# Editing a nanobody against a DUF6883 domain-containing protein

The target is a DUF6883 domain-containing protein from Alphaproteobacteria, and the sequence used here may be just one domain of it. Its site combines the N-terminal stretch of the chain with a group of strands and their adjoining loops.

Target sequence: MQLFGDKASISEAKLTEYILSTTHRIGANKARVFKSALGIGLAEVAVLRSALLDAARTQTPNFIRQDKFGQHYAIVLKLAYGTKSAFVRSLWVIRTGDDVAKFVSAFVVNDRRAGSEDKNHD

Starting nanobody (VHH): DVQLVESGGGLVQPGGSLRLSCAASESISRWTIMAWYRQGPGEQRELVAVIRSTGRTKYADSVKGRFTISRDNAKNMVYLLMSNLRPEDTAVYYCNRLNAIPWGQGTQVTVSS

Modelled complex:
């Protein structure tokens, strides 16, 4: 059963201007970790986009919280690129009255369960 | 934490029907997704049915056409109507917001002649 797969959405600008941007005020350190851990920067945006959408299609998301924006979920995927691999925690939201899982953020983690209790991670 | 209480399970013959209920400890009107899972003996918990706040539903292939998930926001209830039950539907059934902790106690469904 696919939960997000036909209703997952990732903004290209979010990937290029935030997640993989080394000049973004908030996201730059996460972008540097993507490059060092996986060799993924702006030139490899298609690799990350494809991996995130594949995870949304194939994995069961894990509930984080319910708030005024909707239900928030995490998916942790193992991403391999070239000779490197790492776990990536991706964050998604389904807004009240909406069917679309909208991509919020992603970052490299040390293991599959890392970051599951970190409430300050964006 | 939100408490979820499952009920309505029991012993039923093949071909029979049951309606499972899931009572929530808070209003479910803002919940965007609710699900039923089941866990057979020695098996991993598996997703059976999903309902979104838009009313859109999805089902595992093994139950499609036999099970119906529904929600009643006024009563803070989620339901699973099971018809044409088979022995392989024997399991403990749980409702959840997709792997949210904690899980409820579940309700046992046993299909046998």

All structures and binding effects described here are computed, not observed. Residues are numbered sequentially along each chain, not by an antibody scheme. Every edit is in the nanobody, and target residues are marked as such. Each variant is compared with the template, the best design up to that point.

## Thr32Tyr and Val50Phe

What happens when aromatic rings replace two small side chains in CDR1 and CDR2?

Prediction: The variant comes out behind, with no reliable bound pose. In the template, Thr32 hydrogen-bonds to target Gln71 and the backbone of target Ile94, while Val50 rests on target Met1 and Leu3. A ring may crowd the closely surrounded position 32, but the two edits cannot be separated.

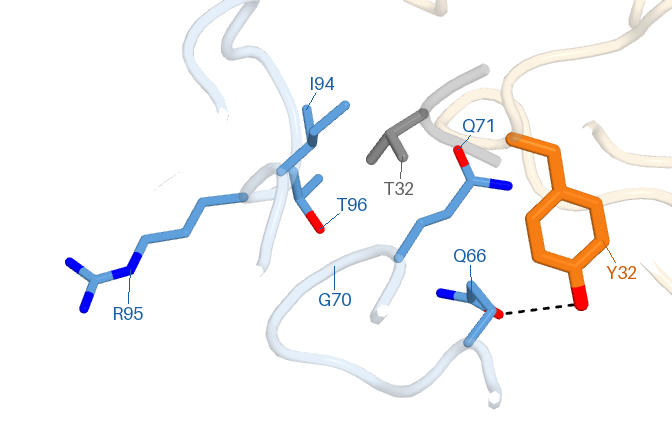
Thr32Tyr beside target Gln71, Ile94, Arg95 and Thr96, with the old side chain gray, the new one orange and target residues blue. The close-ups each come from a single predicted structure, whose polar contacts are dashed; the description keeps to bonds found in a majority of the models.

## Thr32Ala and Arg52Tyr

How does a smaller residue at 32 fare alongside a tyrosine in CDR2?

Prediction: Predicted binding is stronger, and both edits enter the template. Ala32 gives up threonine's side-chain hydrogen bonds but keeps its backbone bond to target Gln71 and still packs against target Gln71 and Ile94. Tyr52 loses arginine's salt bridge to target Asp99, yet still lies against that residue and bonds to the backbone of target Leu3. The lost polar contacts appear dispensable, though the contacts do not show which edit brings the gain.

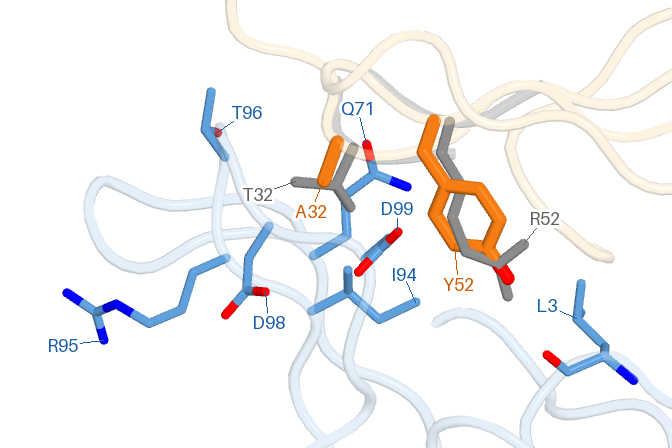
Thr32Ala and Arg52Tyr with target Leu3, Gln71, Ile94 and Asp99.

## Arg30Gly

What follows from removing this CDR1 side chain?

Prediction: The variant is level with the template in silico, and the edit is not kept. Position 30 hydrogen-bonds to target Gln66 and Thr96 through its backbone, which glycine does just as arginine did.

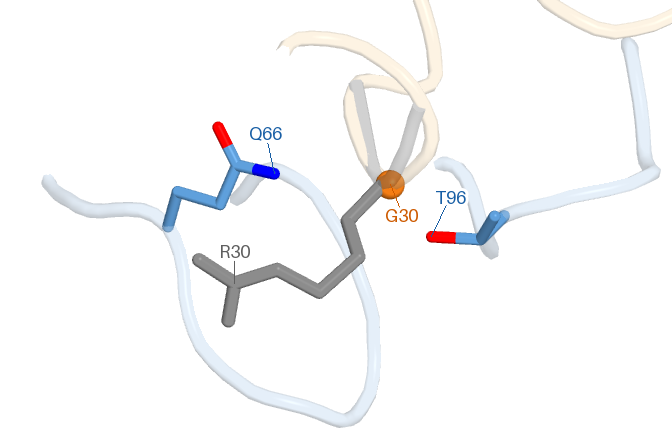
Arg30Gly near target Gln66 and Thr96.

## Glu26His

Does exchanging an acid for histidine early in CDR1 matter?

Prediction: Predicted binding is about the same, so the template stands. Glu26 only grazes target Gln66, and His26 makes no lasting contact. The position appears peripheral, although some contacts with target Phe63 and Tyr73 shift elsewhere.

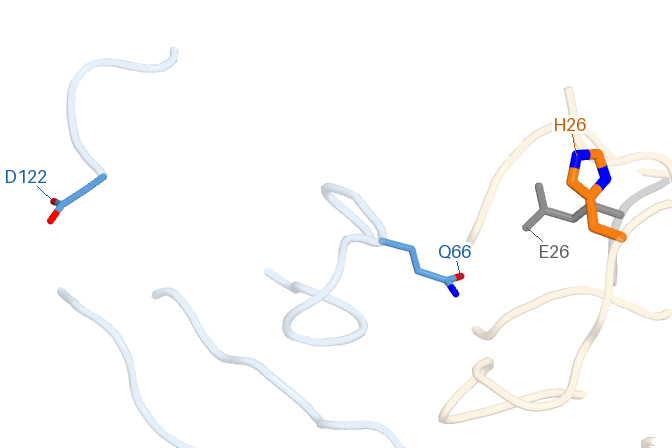
Glu26His with target Gln66 and Asp122.

## Ile33Arg and Pro102Asn

What do a charge in CDR1 and the removal of a CDR3 proline do together?

Prediction: The variant is a far poorer predicted binder, and the model cannot place it confidently. Ile33 packs against target Tyr73 and Ile94, a hydrophobic setting that probably suits a long, charged arginine badly. Pro102 has no stable target contact, but replacing it could alter the loop's shape.

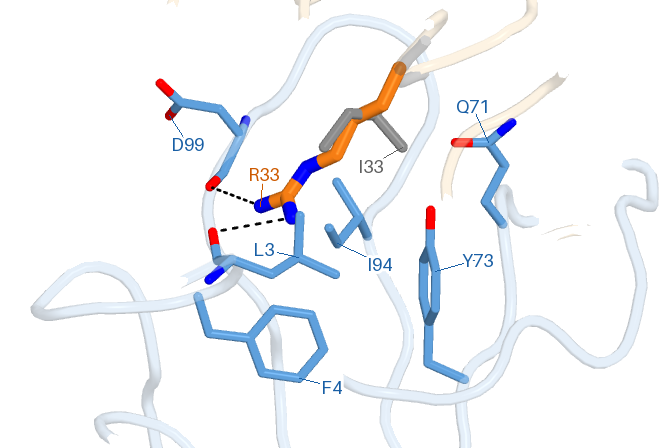
Ile33Arg among target Leu3, Gln71, Tyr73 and Ile94.

## Arg56Trp

How does a large ring compare with arginine at this CDR2 position?

Prediction: The variant underperforms in silico. Arg56 forms salt bridges with target Asp6 and Asp99 and lies against target Lys7, whereas Trp56 merely brushes target Asp99. Pairing with the acids apparently outweighs any repulsion from the lysine.

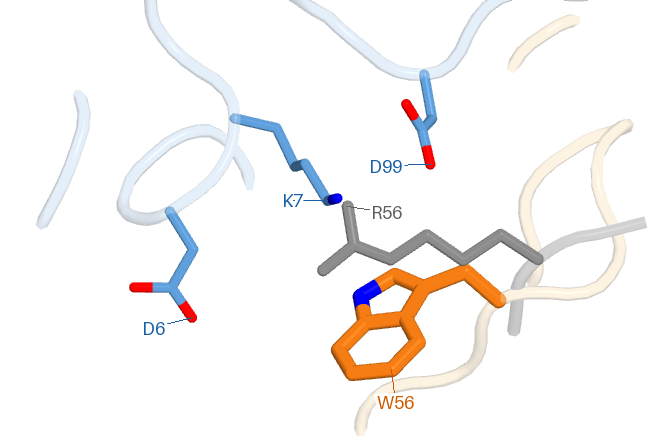
Arg56Trp near target Asp6, Lys7 and Asp99.

## Arg97Asn

What is the effect of a short amide in place of the CDR3 arginine?

Prediction: By the model, the variant is much less likely to bind, and no dependable pose emerges. Arg97 packs on target Phe63, hydrogen-bonds to target Gln66 and bonds through its backbone to target Tyr73. Asparagine probably lacks the reach and surface to cover the phenylalanine ring. As this edit is made alone, the loss belongs to position 97.

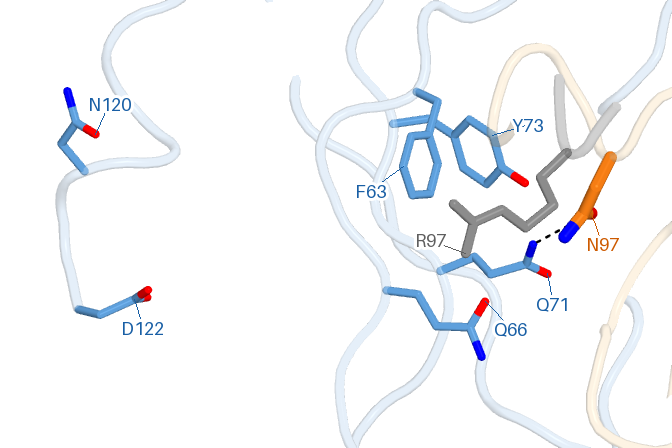
Arg97Asn with target Phe63, Gln66, Gln71 and Tyr73.

## Arg30Gly and Val50Tyr

How does glycine at 30 combine with tyrosine at 50?

Prediction: The pair comes out ahead, and both edits are carried forward. Gly30 preserves the backbone bonds to target Gln66 and Thr96. Tyr50 keeps valine's contact with target Met1, trades target Leu3 for Gly5 and adds a hydrogen bond to the backbone of target Gln2. Tyr52 now also packs on target Ile94.

Since Arg30Gly alone was neutral, Val50Tyr is the likely source of the gain. A ring evidently fits here, and the hydroxyl lets it engage exposed backbone.

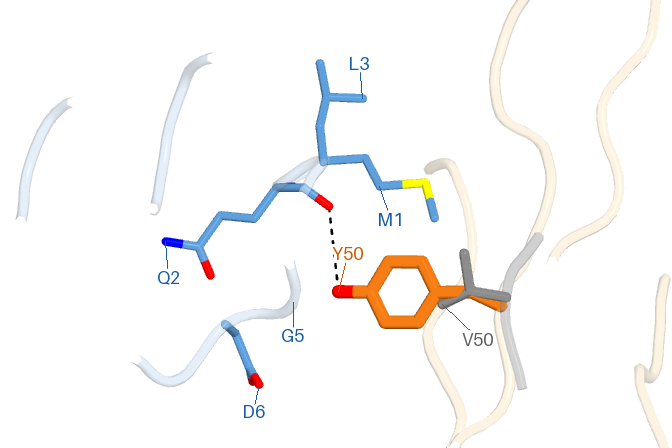
Val50Tyr beside target Met1, Gln2, Leu3 and Gly5.

## Ile33Arg and Tyr59Arg

What happens with new arginines in both CDR1 and CDR2?

Prediction: Predicted binding is far weaker, with no trustworthy pose. Ile33 packs on target Ile94 and bonds through its backbone to target Gln71, while Tyr59 only skims target Met1. Ile33Arg has now accompanied a large loss with different partner edits, which casts suspicion on it without isolating it.

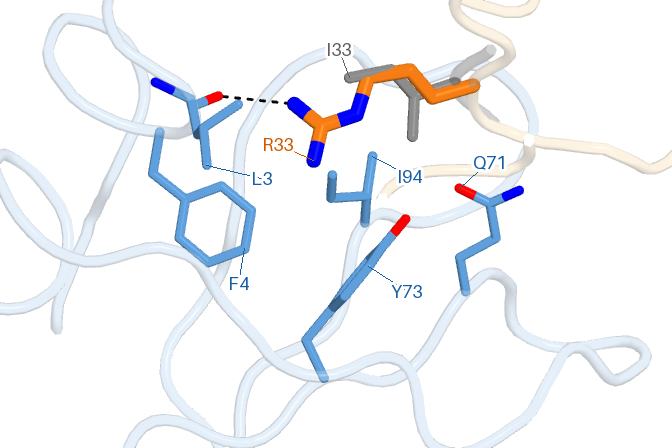
Ile33Arg with target Leu3, Gln71, Tyr73 and Ile94.

## Tyr59Val and Arg97Ile

How do branched hydrophobic residues fare at these CDR2 and CDR3 positions?

Prediction: The variant falls far behind and has no convincing pose. Tyr59 is marginal to the interface, whereas Arg97 lies on target Phe63 and makes backbone bonds to target Gln71 and Tyr73. Given the asparagine result, position 97 is the likelier cause, suggesting that a hydrophobic side chain cannot simply stand in for arginine.

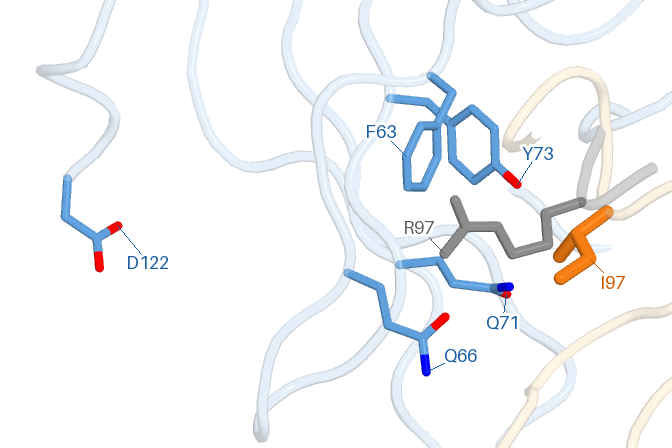
Arg97Ile near target Phe63, Gln66, Gln71 and Tyr73.

## Gly30Tyr

What changes when position 30 receives a bulky ring?

Prediction: The variant is about as good a predicted binder as the template, which keeps Gly30. Tyr30 retains the backbone bond to target Thr96, loses the one to target Gln66 and adds no packing of its own. With arginine, glycine and tyrosine performing alike, the side chain seems to matter little.

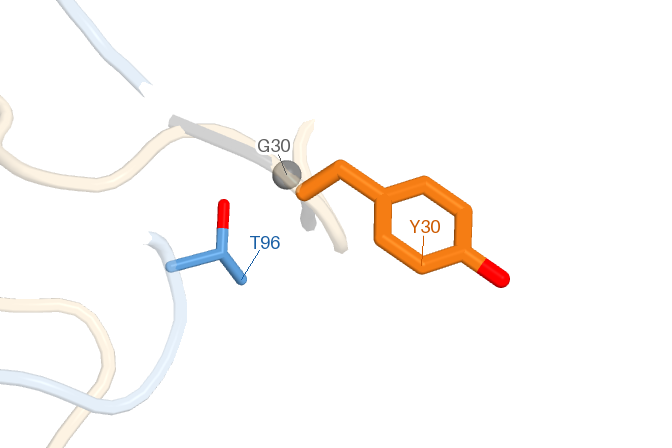
Gly30Tyr beside target Thr96.

## Trp31Gln and Pro102Tyr

What results from taking an aromatic residue out of CDR1 and putting one into CDR3?

Prediction: The variant underperforms badly in silico, and its placement is uncertain. Trp31 packs on target Gln66, while Pro102 makes no persistent contact. So little direct contact hardly explains the drop, and either residue may help to shape its loop.

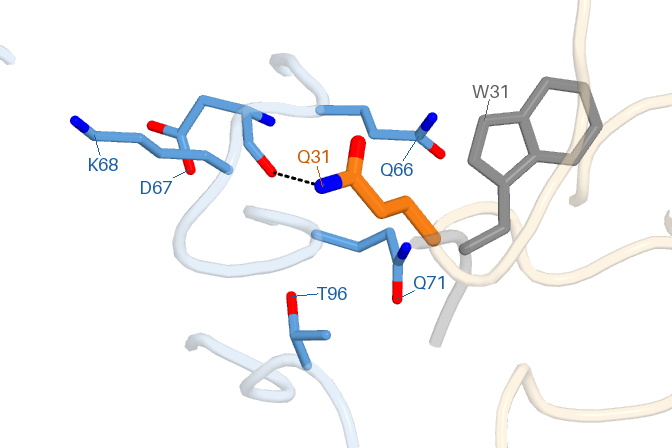
Trp31Gln near target Gln66, Asp67, Lys68 and Gln71.

## Met34Val

What does a shorter, branched side chain do at the end of CDR1?

Prediction: The variant outperforms the template in silico and replaces it. Neither Met34 nor Val34 holds a contact with the target. Elsewhere, Tyr50 gains a bond to the backbone of target Leu3, Leu98 packs on that leucine, and Arg97 packs on target Gln71, while Trp31 stops packing on target Gln66. This position usually faces the nanobody core, so valine may act by subtly repositioning the loops.

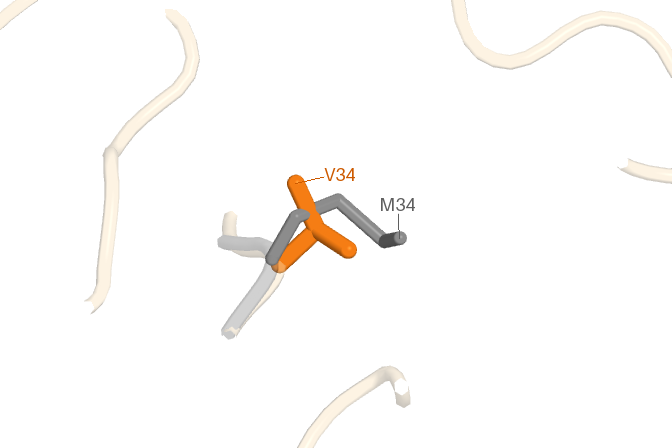
Met34Val, with no target residue close enough to be drawn.

## Ala32Gly and Thr54Ser

What is the effect of trimming a methyl group from both CDR1 and CDR2?

Prediction: Predicted binding is much weaker. Gly32 loses alanine's packing on target Ile94 and its backbone bond to target Gln71. Ser54 no longer rests on target Gly97 and Asp98, and only grazes target Asp99. The CDR1 backbone bonds also change partners, with Gly30 now bonding to target Gln71 and Ile33 to target Tyr73. Lost packing and added flexibility may let the loop slip, though either edit could contribute.

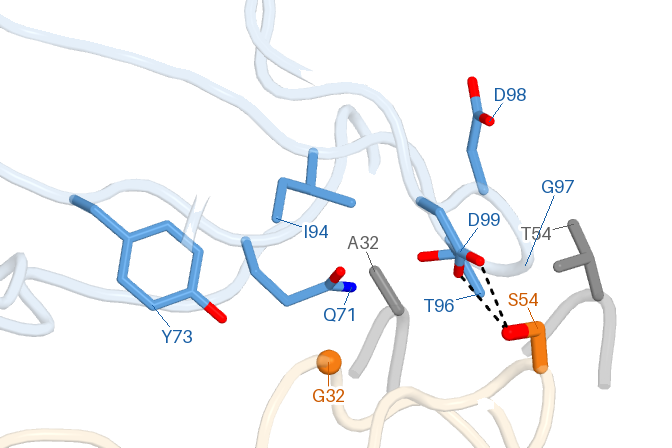
Ala32Gly and Thr54Ser with target Gln71, Ile94, Gly97, Asp98 and Asp99.

## Ile33Tyr and Asn99Ile

How does a ring at 33 work alongside a nonpolar residue at 99 in CDR3?

Prediction: The model finds this variant far less likely to bind and settles on no pose. Tyrosine may be too large for the space Ile33 fills against target Tyr73 and Ile94. Isoleucine at 99 cannot reproduce asparagine's side-chain hydrogen bonding, and Asn99 bonds to target Asn62. Either change could account for the loss.

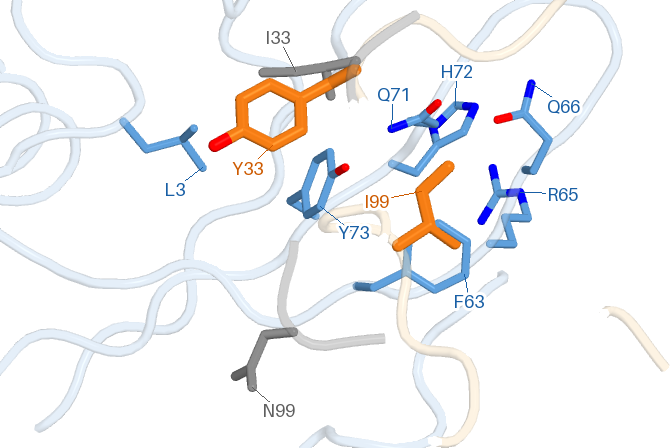
Asn99Ile and Ile33Tyr, laid onto the earlier design's pose, with target Leu3, Phe63, Gln71 and Tyr73.

## Tyr50Ala and Leu98Thr

What happens when positions 50 and 98 both become smaller?

Prediction: The variant is a poorer predicted binder. Ala50 scarcely reaches target Met1 and Leu3, and tyrosine's bonds to the backbone of target Gln2 and Leu3 disappear. Thr98 keeps contact with target Leu3, trades target Tyr73 for Pro61 and forms a backbone-to-backbone bond with target Phe63. The contacts point to Tyr50Ala as the costlier edit, but it is not tested alone.

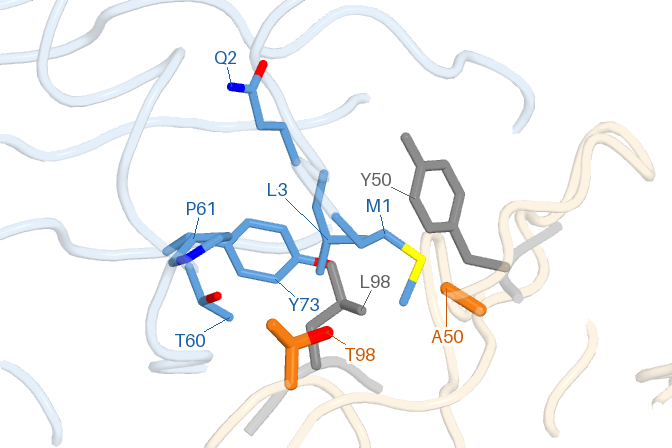
Leu98Thr and Tyr50Ala with target Met1, Gln2, Leu3, Pro61 and Tyr73.

## Leu98Gln

How does glutamine compare with leucine at this CDR3 position?

Prediction: Glutamine comes out ahead and joins the template. Where Leu98 packs on target Leu3 and Tyr73, Gln98 packs on target Leu3 and Pro61 and pairs its backbone with that of target Phe63. It may help CDR3 lie along the target strand. Thr98 made the same contacts, so its variant probably suffered from the accompanying Tyr50Ala.

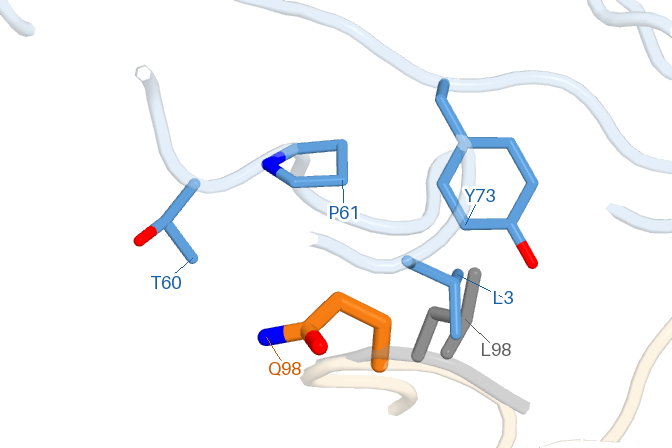
Leu98Gln among target Leu3, Thr60, Pro61 and Tyr73.

## Gln98Val

What does a compact hydrophobic residue do at the same position?

Prediction: Predicted binding is weaker, so Gln98 stays. Val98 returns to leucine's pattern, packing on target Leu3 and Tyr73 without the target Pro61 contact or the backbone bond to target Phe63. In these variants, that bond accompanies the polar side chains at 98.

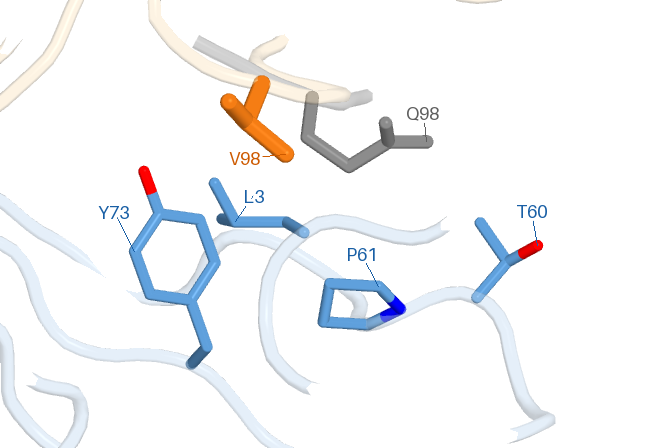
Gln98Val with target Leu3, Thr60, Pro61 and Tyr73.

## Tyr50Ile and Arg97His

How does isoleucine at 50 combine with histidine at 97?

Prediction: The variant lands far behind, without a credible pose. Isoleucine lacks the hydroxyl with which Tyr50 can bond to the backbone of target Gln2. Histidine is shorter than Arg97, which spans target Phe63 and Gln71, and is mostly uncharged. Both edits may hurt, and the result agrees with the other replacements of Arg97.

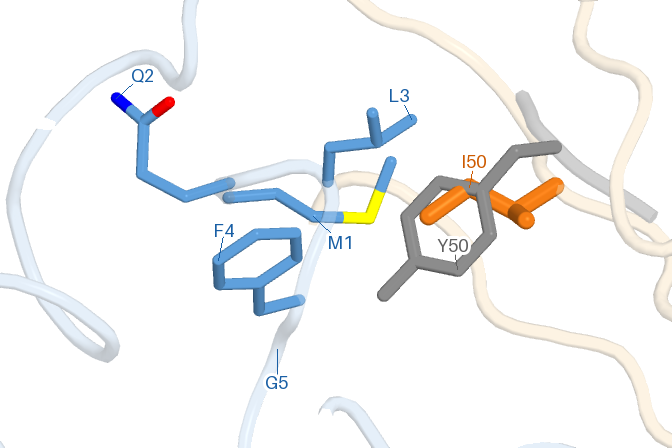
Tyr50Ile beside target Met1, Gln2, Leu3, Phe4 and Gly5.

## The resulting design

The best design overall carries Arg30Gly, Thr32Ala, Met34Val, Val50Tyr, Arg52Tyr and Leu98Gln. It is a far better predicted binder than the starting nanobody, and its interface is modelled with confidence.

Final sequence: DVQLVESGGGLVQPGGSLRLSCAASESISGWAIVAWYRQGPGEQRELVAYIYSTGRTKYADSVKGRFTISRDNAKNMVYLLMSNLRPEDTAVYYCNRQNAIPWGQGTQVTVSS

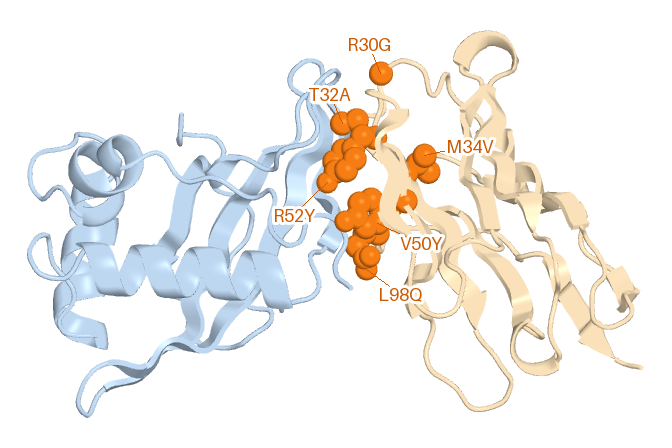
The whole final complex, with the target pale blue, the binder pale orange and side chains that differ from the start as orange spheres.

## What this target wants from a binder

In CDR1, the predictions favor a close fit against target Gln71, Tyr73 and Ile94, with a small side chain at 32, such as alanine, and isoleucine at 33. Valine is preferred to methionine at 34, apparently for indirect reasons. Positions 26 and 30 tolerate the changes tried.

In CDR2, they favor tyrosine at 50 to cover the target's N-terminus and bond to its backbone, and arginine at 56 to pair with target Asp99. Tyr52 and Thr54 pack against the target stretch from Ile94 to Asp99, though neither is tested alone.

In CDR3, they favor arginine at 97 over target Phe63 and glutamine at 98, whose backbone pairs with the same residue. Asn99 supplies a hydrogen bond to target Asn62.

The single edits argue against asparagine at 97, tryptophan at 56 and leucine or valine at 98. Paired edits give less certain warnings against tyrosine or glycine at 32, arginine or tyrosine at 33, alanine or isoleucine at 50, other replacements of Arg97, and changes to Trp31, Thr54, Tyr59, Asn99 or Pro102.